The surface this binder covers on RimI, the ribosomal protein S18 acetylase of Flavobacteriaceae, runs along an exposed helix and into a neighbouring patch of strands and loops. The binder is a 69-residue minibinder with two helices and a short tail. All structures and changes in binding described here come from computation, not experiment.

Target sequence: MVVFRAATPSDSEGIASLHVTSWQQNYRGAFSDMFLDAEALIERRLVWQARLNDNEPEQFISVAENEGAIVGFVYAYLNHSPEYGTLLDNPHVSSDMKGAGIGKNLMALVAKEADERYPHSGLYLWVLEQNEMAQNFYAHLNGKKIETVSGNDIGDRTILKSRYFWSDMKALLTKVK

Starting binder: MSFRFDGDDDDFDELFRAVMKALRALIRLLNDPNLSGKDKEFLRKMFKIFMAAFAELLKYRRRNGDSAQ

Co-folded model of the target and the binder:
């Protein structure tokens, strides 16, 4: 049975491992093989250690746990942008558990918290252009593709990423449940 | 991982990379089985200092930009 809960510092290794596995499976070409296979795990461990030991009240981190294992996670920073609202990092779900609605439930947790604390803010995320599955998922949730830019703020390459935006949190909550 | 802000992106990328390299080196040093207790205590202190610096760099980038996933 999948349990959704707030992340704790003891989750850092499980989250980092899932994050890197997801990148290794889905981001070949966008990141170099050297980065993905030799560097990303250490980089994500350090990032998640920092995030999970940060007391910032606007940081929101949730996990999906199945039988003691992290099978999904989501990161958000509430009300990050005056124009676009809450920043959501893409939810990542174990390939073994895809199709069970875990990503949708993780988004629902963020959307609910954002709506409760910042009812006049929207929600947005960045998704890699090559990640067509994630883009289709966000379009199905009525996310609006606002812009596509080049960036090099993650990994070791310049990549194309698109901003998806939801201006109406009540509408998003209806779509995610 | 790259960091961006007004006009100085290359310098901040260099800073992020330098702190990451220091943390990787400290991890390798701390994994040495021949490490003395005194040296281990010193290296743990250094790791905490560089980890705190890394955490501040991450917070600064979040406040001044966005991350791709």
């Amino acid at each position: 049975m999948v349990v959704f809960r707030a992340a704790t510092p003891s989750d850092s290794e499980g989250i980092a491992s899932l994050h890197v596995t997801s990148w290794q499976q889905n981001y070949r070409g966008a990141f170099s093989d050297m980065f993905l296979d030799a560097e990303a795990l250490i980089e994500r461990r350090l990032v998640w250690q920092a995030r999970l030991n940060d007391n910032e009240p606007e940081q929101f981190i949730s996990v999906a746990e199945n039988e003691g294992a992290i099978v999904g996670f989501v990161y958000a920073y509430l009300n990050h942008s005056p124009e676009y609202g809450t920043l959501l990092d893409n939810p990542h779900v174990s390939s073994d558990m895809k199709g069970a609605g875990i990503g949708k439930n993780l988004m629902a947790l963020v959307a609910k918290e954002a709506d409760e604390r910042y009812p006049h803010s929207g929600l947005y995320l960045w998704v890699l252009e090559q990640n067509e599955m994630a883009q289709n998922f966000y379009a199905h949730l009525n996310g609006k593709k606002i812009e596509t830019v080049s960036g090099n703020d993650i990994g070791d390459r310049t990549i194309l990423k698109s901003r998806y935006f939801w201006s109406d949190m009540k509408a998003l909550l209806t779509k995610v449940k | 991982m790259s960091f961006r802000f007004d006009g100085d992106d290359d310098d901040f990328d260099e800073l992020f990379r330098a702190v990451m390299k220091a943390l990787r080196a400290l991890i390798r040093l701390l994994n040495d089985p021949n490490l003395s207790g005194k040296d281990k205590e010193f290296l743990r202190k250094m790791f905490k200092i560089f980890m705190a610096a890394f955490a501040e760099l991450l917070k600064y980038r979040r406040r001044n930009g966005d991350s791709a996933q």

At the start, the binder's Met20, Leu23, Phe47, Met51, Phe54 and Leu58 gather around the target's Leu46 and Val47, while its Arg61, Arg62 and Asp66 make polar contacts further along. Mutations are always in the binder, and each candidate is built on and compared with the reference, the best design so far.

Q: What does G65E do in the binder's tail?

A: Predicted binding is essentially unchanged. Gly65 only grazes the target's His80, and the glutamate puts a negative charge near the target's Asp153, an unpromising pairing that seems to cost little. The mutation is not kept.

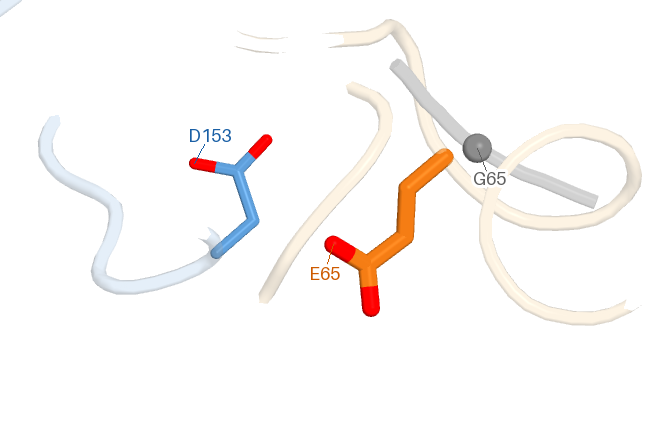
G65E beside the target's Asp153, with the old side chain gray, the new one orange and target residues blue. Only one of the repeated predictions is pictured each time, with dashes for its possible hydrogen bonds; the text follows the consensus of the predictions, so the two can differ.

Q: How does R62A, late in the second helix, fare?

A: It is predicted to impair binding. Arg62 forms a salt bridge with the target's Asp54, lies against Tyr77 and hydrogen-bonds to His80 through its backbone. Alanine yields no reliable pose, probably because a methyl group cannot replace the long polar side chain. Arginine stays.

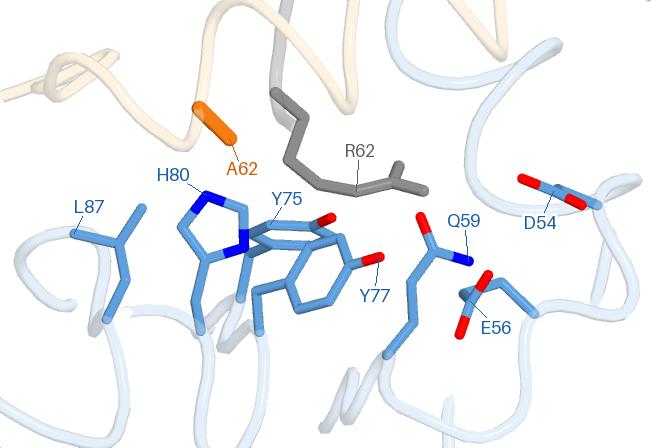
R62A with the target's Asp54, Tyr77, His80 and their neighbours.

Q: What about R62S together with Q69P, at the tip of the tail?

A: The pair underperforms in silico and is dropped. No dependable pose emerges to compare with Arg62's contacts or Gln69's faint ones. Serine may be too short, like alanine, and proline restricts the backbone, but their effects cannot be separated.

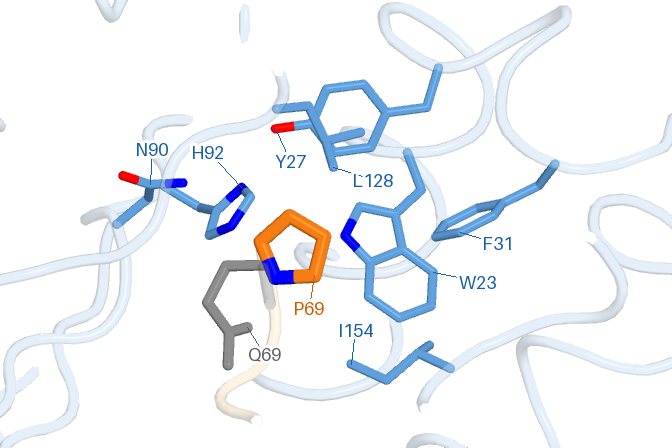
Q69P near the target's Trp23, Tyr27, His92 and Ile154.

Q: What follows from R61K, in the second helix?

A: Predicted binding is stronger, and this candidate becomes the reference. Lysine keeps the positive charge and, like arginine, hydrogen-bonds to the backbone of the target's Asp153. The contacts do not explain the gain.

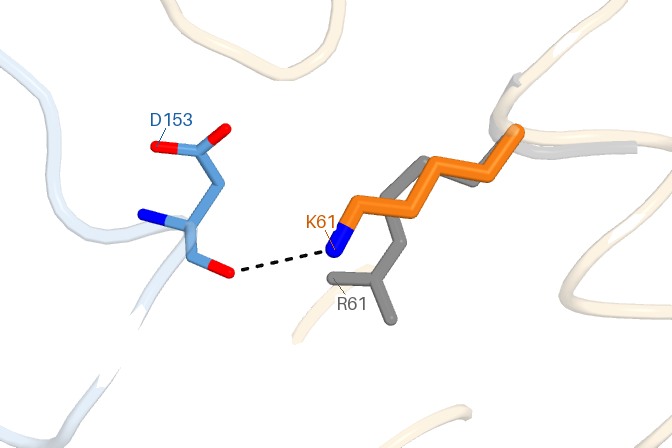
R61K beside the target's Asp153.

Q: How does R62Q combined with Q69L compare?

A: It outperforms the reference in silico, and both mutations are carried forward. In the reference, Arg62 forms salt bridges with the target's Asp54 and Glu56. Gln62 instead hydrogen-bonds to the target's Arg51 and Tyr75, retaining the backbone bond to His80, so a positive charge here appears dispensable.

Where Gln69 only brushed the target's Trp126, Leu69 nestles against Tyr27, Leu128 and Ile159, and its backbone bonds to His19 and Asp89. Leucine plausibly suits these nonpolar surroundings, though neither mutation can be credited alone.

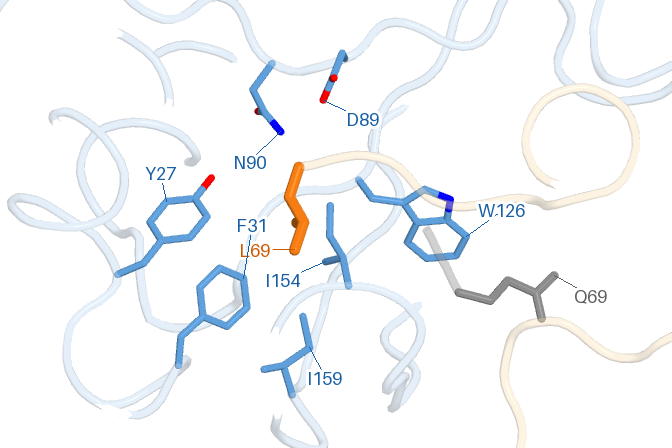
Q69L near the target's Tyr27, Trp126 and Ile159, with the old binder laid onto the new pose.

Q: What happens with F54Y in the second helix and S67G in the tail?

A: Predicted binding is much weaker, and both are discarded. Phe54 rests on the target's Leu46, Val47 and Ala50, and Ser67 hydrogen-bonds to its Asp153; the candidate has no trustworthy pose. Tyrosine may push a hydroxyl into a greasy contact, while glycine removes the serine hydroxyl and may loosen the tail.

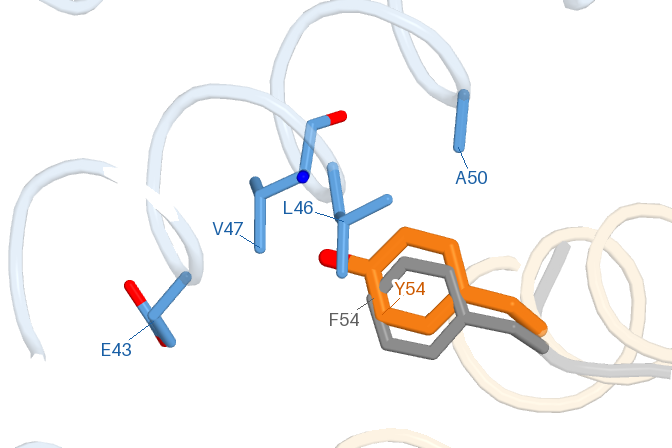
F54Y by the target's Leu46, Val47 and Ala50, with the candidate laid onto the earlier design's pose.

Q: And D6E, in an early loop, with Q62Y?

A: Together they are predicted to impair binding severely, so the reference stands. Position 6 has no lasting target contact with either side chain. Tyr62 still bonds to the target's Arg51 and His80 but loses glutamine's bond to Tyr75. Nearby, the binder's Arg63 leaves the target's Tyr77, and its Asp66 loses a bond to Tyr124. A rigid ring may crowd this polar network, although a role for D6E is not excluded.

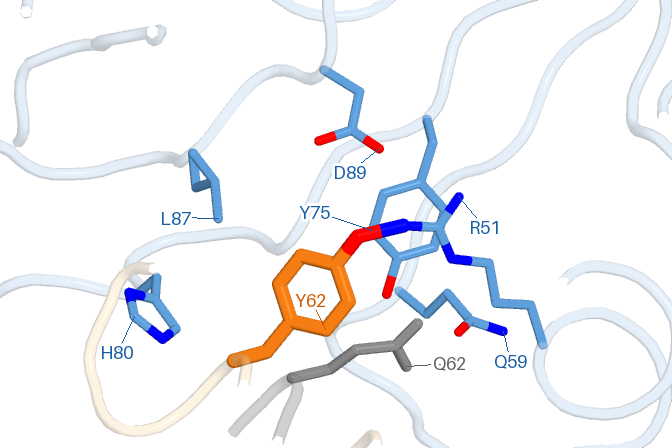
Q62Y among the target's Arg51, Tyr75 and His80.

Q: What comes of F16Y and M51F, one in each helix?

A: This pair is predicted to improve binding and becomes the reference. Phe16 has no persistent target contact, and Tyr16 just skims the target's Glu43 and Val47. Met51 lies on the target's Leu46 and Ala50, while Phe51 also reaches Gln49. The broader ring may cover the helix more fully, but neither mutation is tested singly.

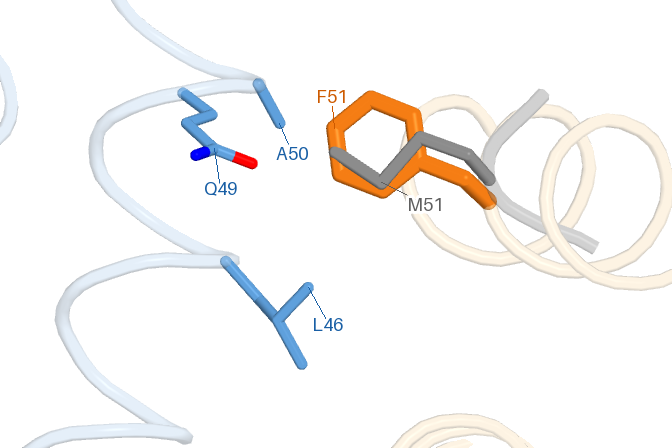
M51F against the target's Leu46, Gln49 and Ala50.

Q: Does A68S, in the tail, make a difference?

A: Predicted binding stays about level. Ala68 sits against the target's Trp126, whereas serine bonds to that residue's backbone and touches Asp89. Trading a nonpolar contact for a polar one seems to gain nothing, and alanine remains.

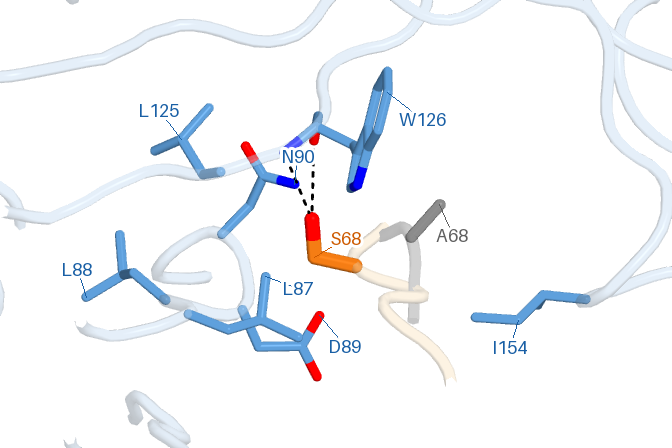
A68S near the target's Asp89 and Trp126.

Q: How do R24K in the first helix and L58M in the second perform?

A: They underperform badly in silico and are rejected. Arg24 lies along the target's Glu39 and Ile42 and bonds to the Glu39 backbone; lysine keeps the Ile42 contact but switches to a salt bridge with Glu39. Met58 retains leucine's contact with the target's Val47 and adds Ala50. An exposed salt bridge may poorly replace the backbone bond, or flexible methionine may fit less snugly, but the contacts alone do not account for so large a loss.

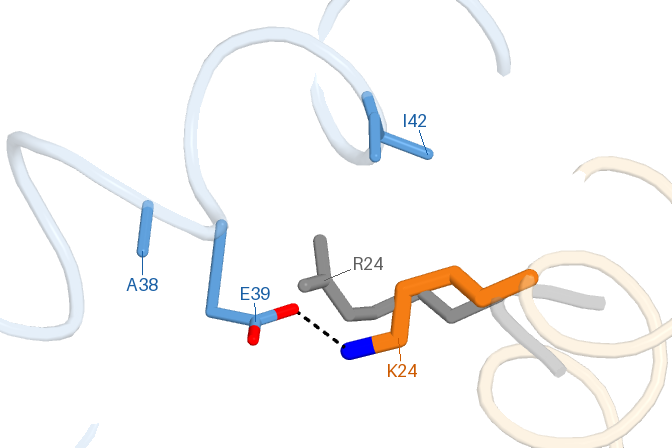
R24K with the target's Ala38, Glu39 and Ile42.

Q: What is the effect of D13Q, in the first helix, with S67D?

A: There is no clear change in predicted binding, and neither is kept. Asp13 hardly meets the target's Asn152, while Gln13 bonds to the backbone of Asp153. Ser67 has only glancing contacts in this reference, and Asp67 settles against that same target aspartate, where like charges may offset any benefit.

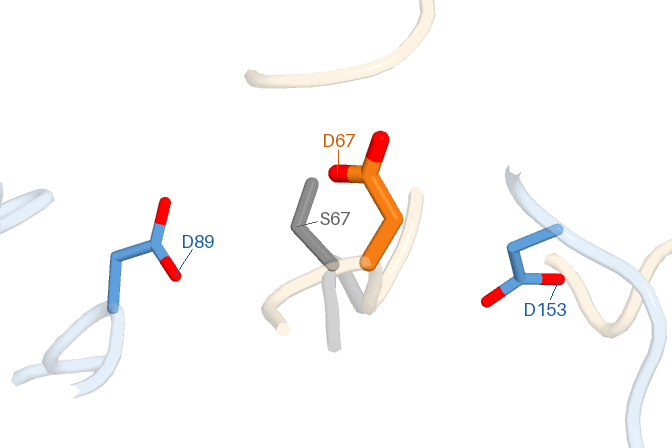
S67D near the target's Asp89 and Asp153.

Q: What does D13Q do alone?

A: It matches the reference in silico and is set aside. Gln13 now leans on the target's Asp153 without the hydrogen bond. Removing the binder's negative charge at this edge appears to matter little.

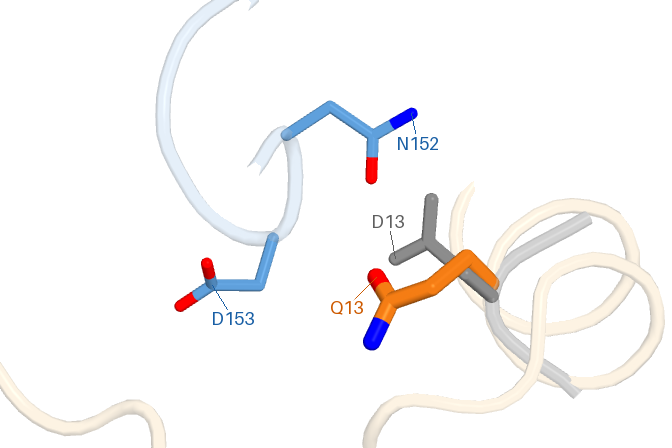
D13Q beside the target's Asn152 and Asp153.

Q: What if D6A accompanies A68S?

A: Predicted binding holds roughly steady, and the reference is retained. Position 6 again stays clear of the target. Ser68 gives up alanine's contact with the target's Trp126 for light touches only, suggesting that its earlier hydrogen bond is not a firm feature.

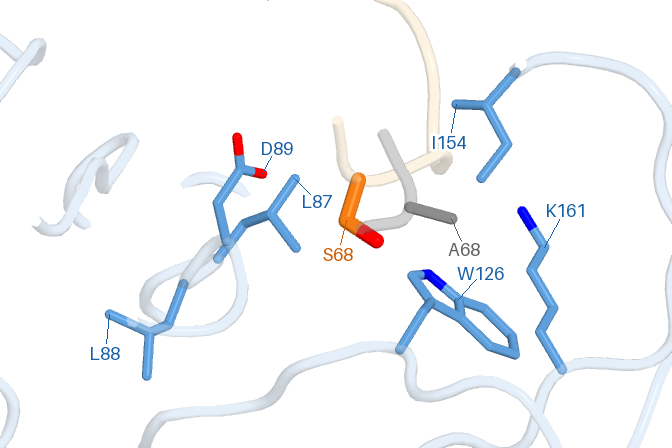
A68S near the target's Leu87, Asp89, Trp126 and Ile154.

Q: How does R17D, in the first helix, fare with F54Y?

A: The combination is predicted to impair binding greatly and is dropped, with no reliable pose found. Arg17 bonds to the backbone of the target's Asn152 and Gly155; aspartate is shorter, cannot donate such bonds and brings negative charge toward an acidic loop. Phe54's nonpolar contact is altered too. Both candidates carrying Tyr54 do poorly, which casts suspicion on it without isolating it.

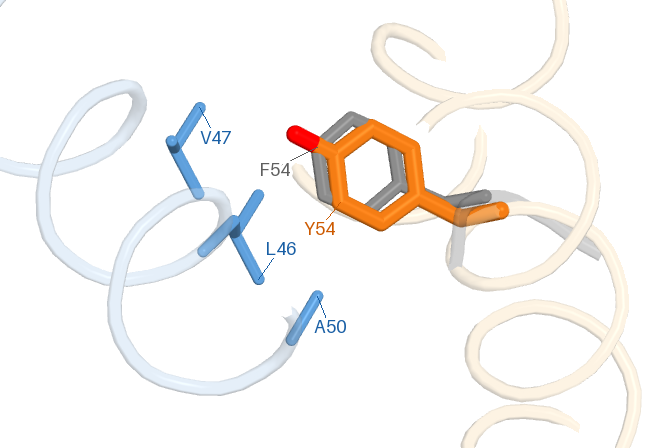
F54Y against the target's Leu46, Val47 and Ala50.

Q: What does L26Q do in the first helix?

A: Predicted binding is far weaker, so leucine stays. Neither side chain makes sustained contact with the target, leaving no direct explanation at the interface. Leu26 may help hold the binder's helices together, a job for which polar glutamine is poorly suited.

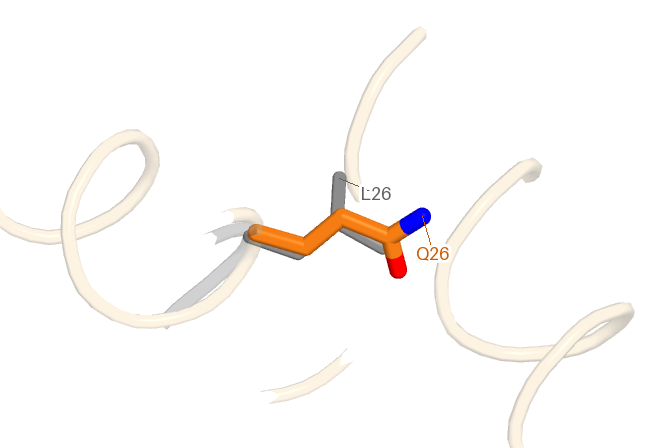
L26Q, with no target residue close enough to be drawn.

The best design overall is the reference reached with F16Y and M51F, which also carries R61K, R62Q and Q69L. Its predicted binding is much stronger than the starting binder's, and its interface is modelled with confidence.

Final binder: MSFRFDGDDDDFDELYRAVMKALRALIRLLNDPNLSGKDKEFLRKMFKIFFAAFAELLKYKQRNGDSAL

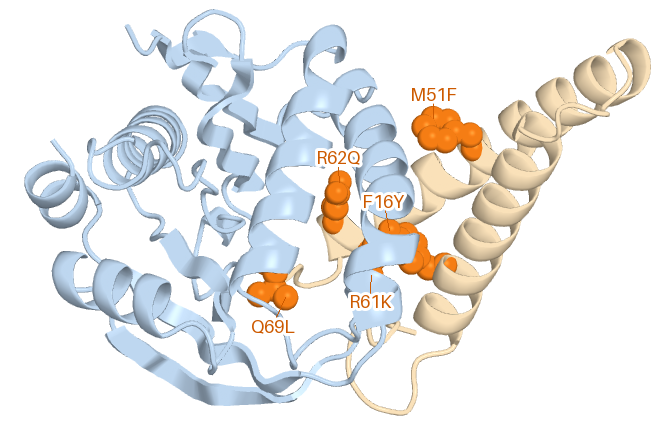
The final complex, with the target pale blue, the binder pale orange and side chains that differ from the start as orange spheres.

For this target, the predictions favor a nonpolar face over Leu46, Val47 and Ala50, supplied by the binder's Met20, Leu23, Ile27, Phe47, Phe51, Phe54 and Leu58. Around it, they favor long hydrogen-bond donors that reach the target's backbone: Arg17 and Lys61 at the loop from Asn152 to Gly155, and Arg24 at Glu39.

Binder position 62 appears to need a long, flexible polar side chain, with glutamine in the best design. Beside it, Arg63 pairs with the target's Glu56, and Asp66 engages its Tyr124, Trp126 and Arg163. The tail ends with hydrophobic Leu69 against the target's Tyr27, Phe31, Leu128 and Ile154.

The predictions argue against alanine at binder position 62 and glutamine at 26. On the less certain evidence of paired mutations, they also discourage serine or tyrosine at 62, tyrosine at 54, aspartate at 17, and R24K with L58M. The polar substitutions tried at 13, 65 and 68 bring no predicted gain.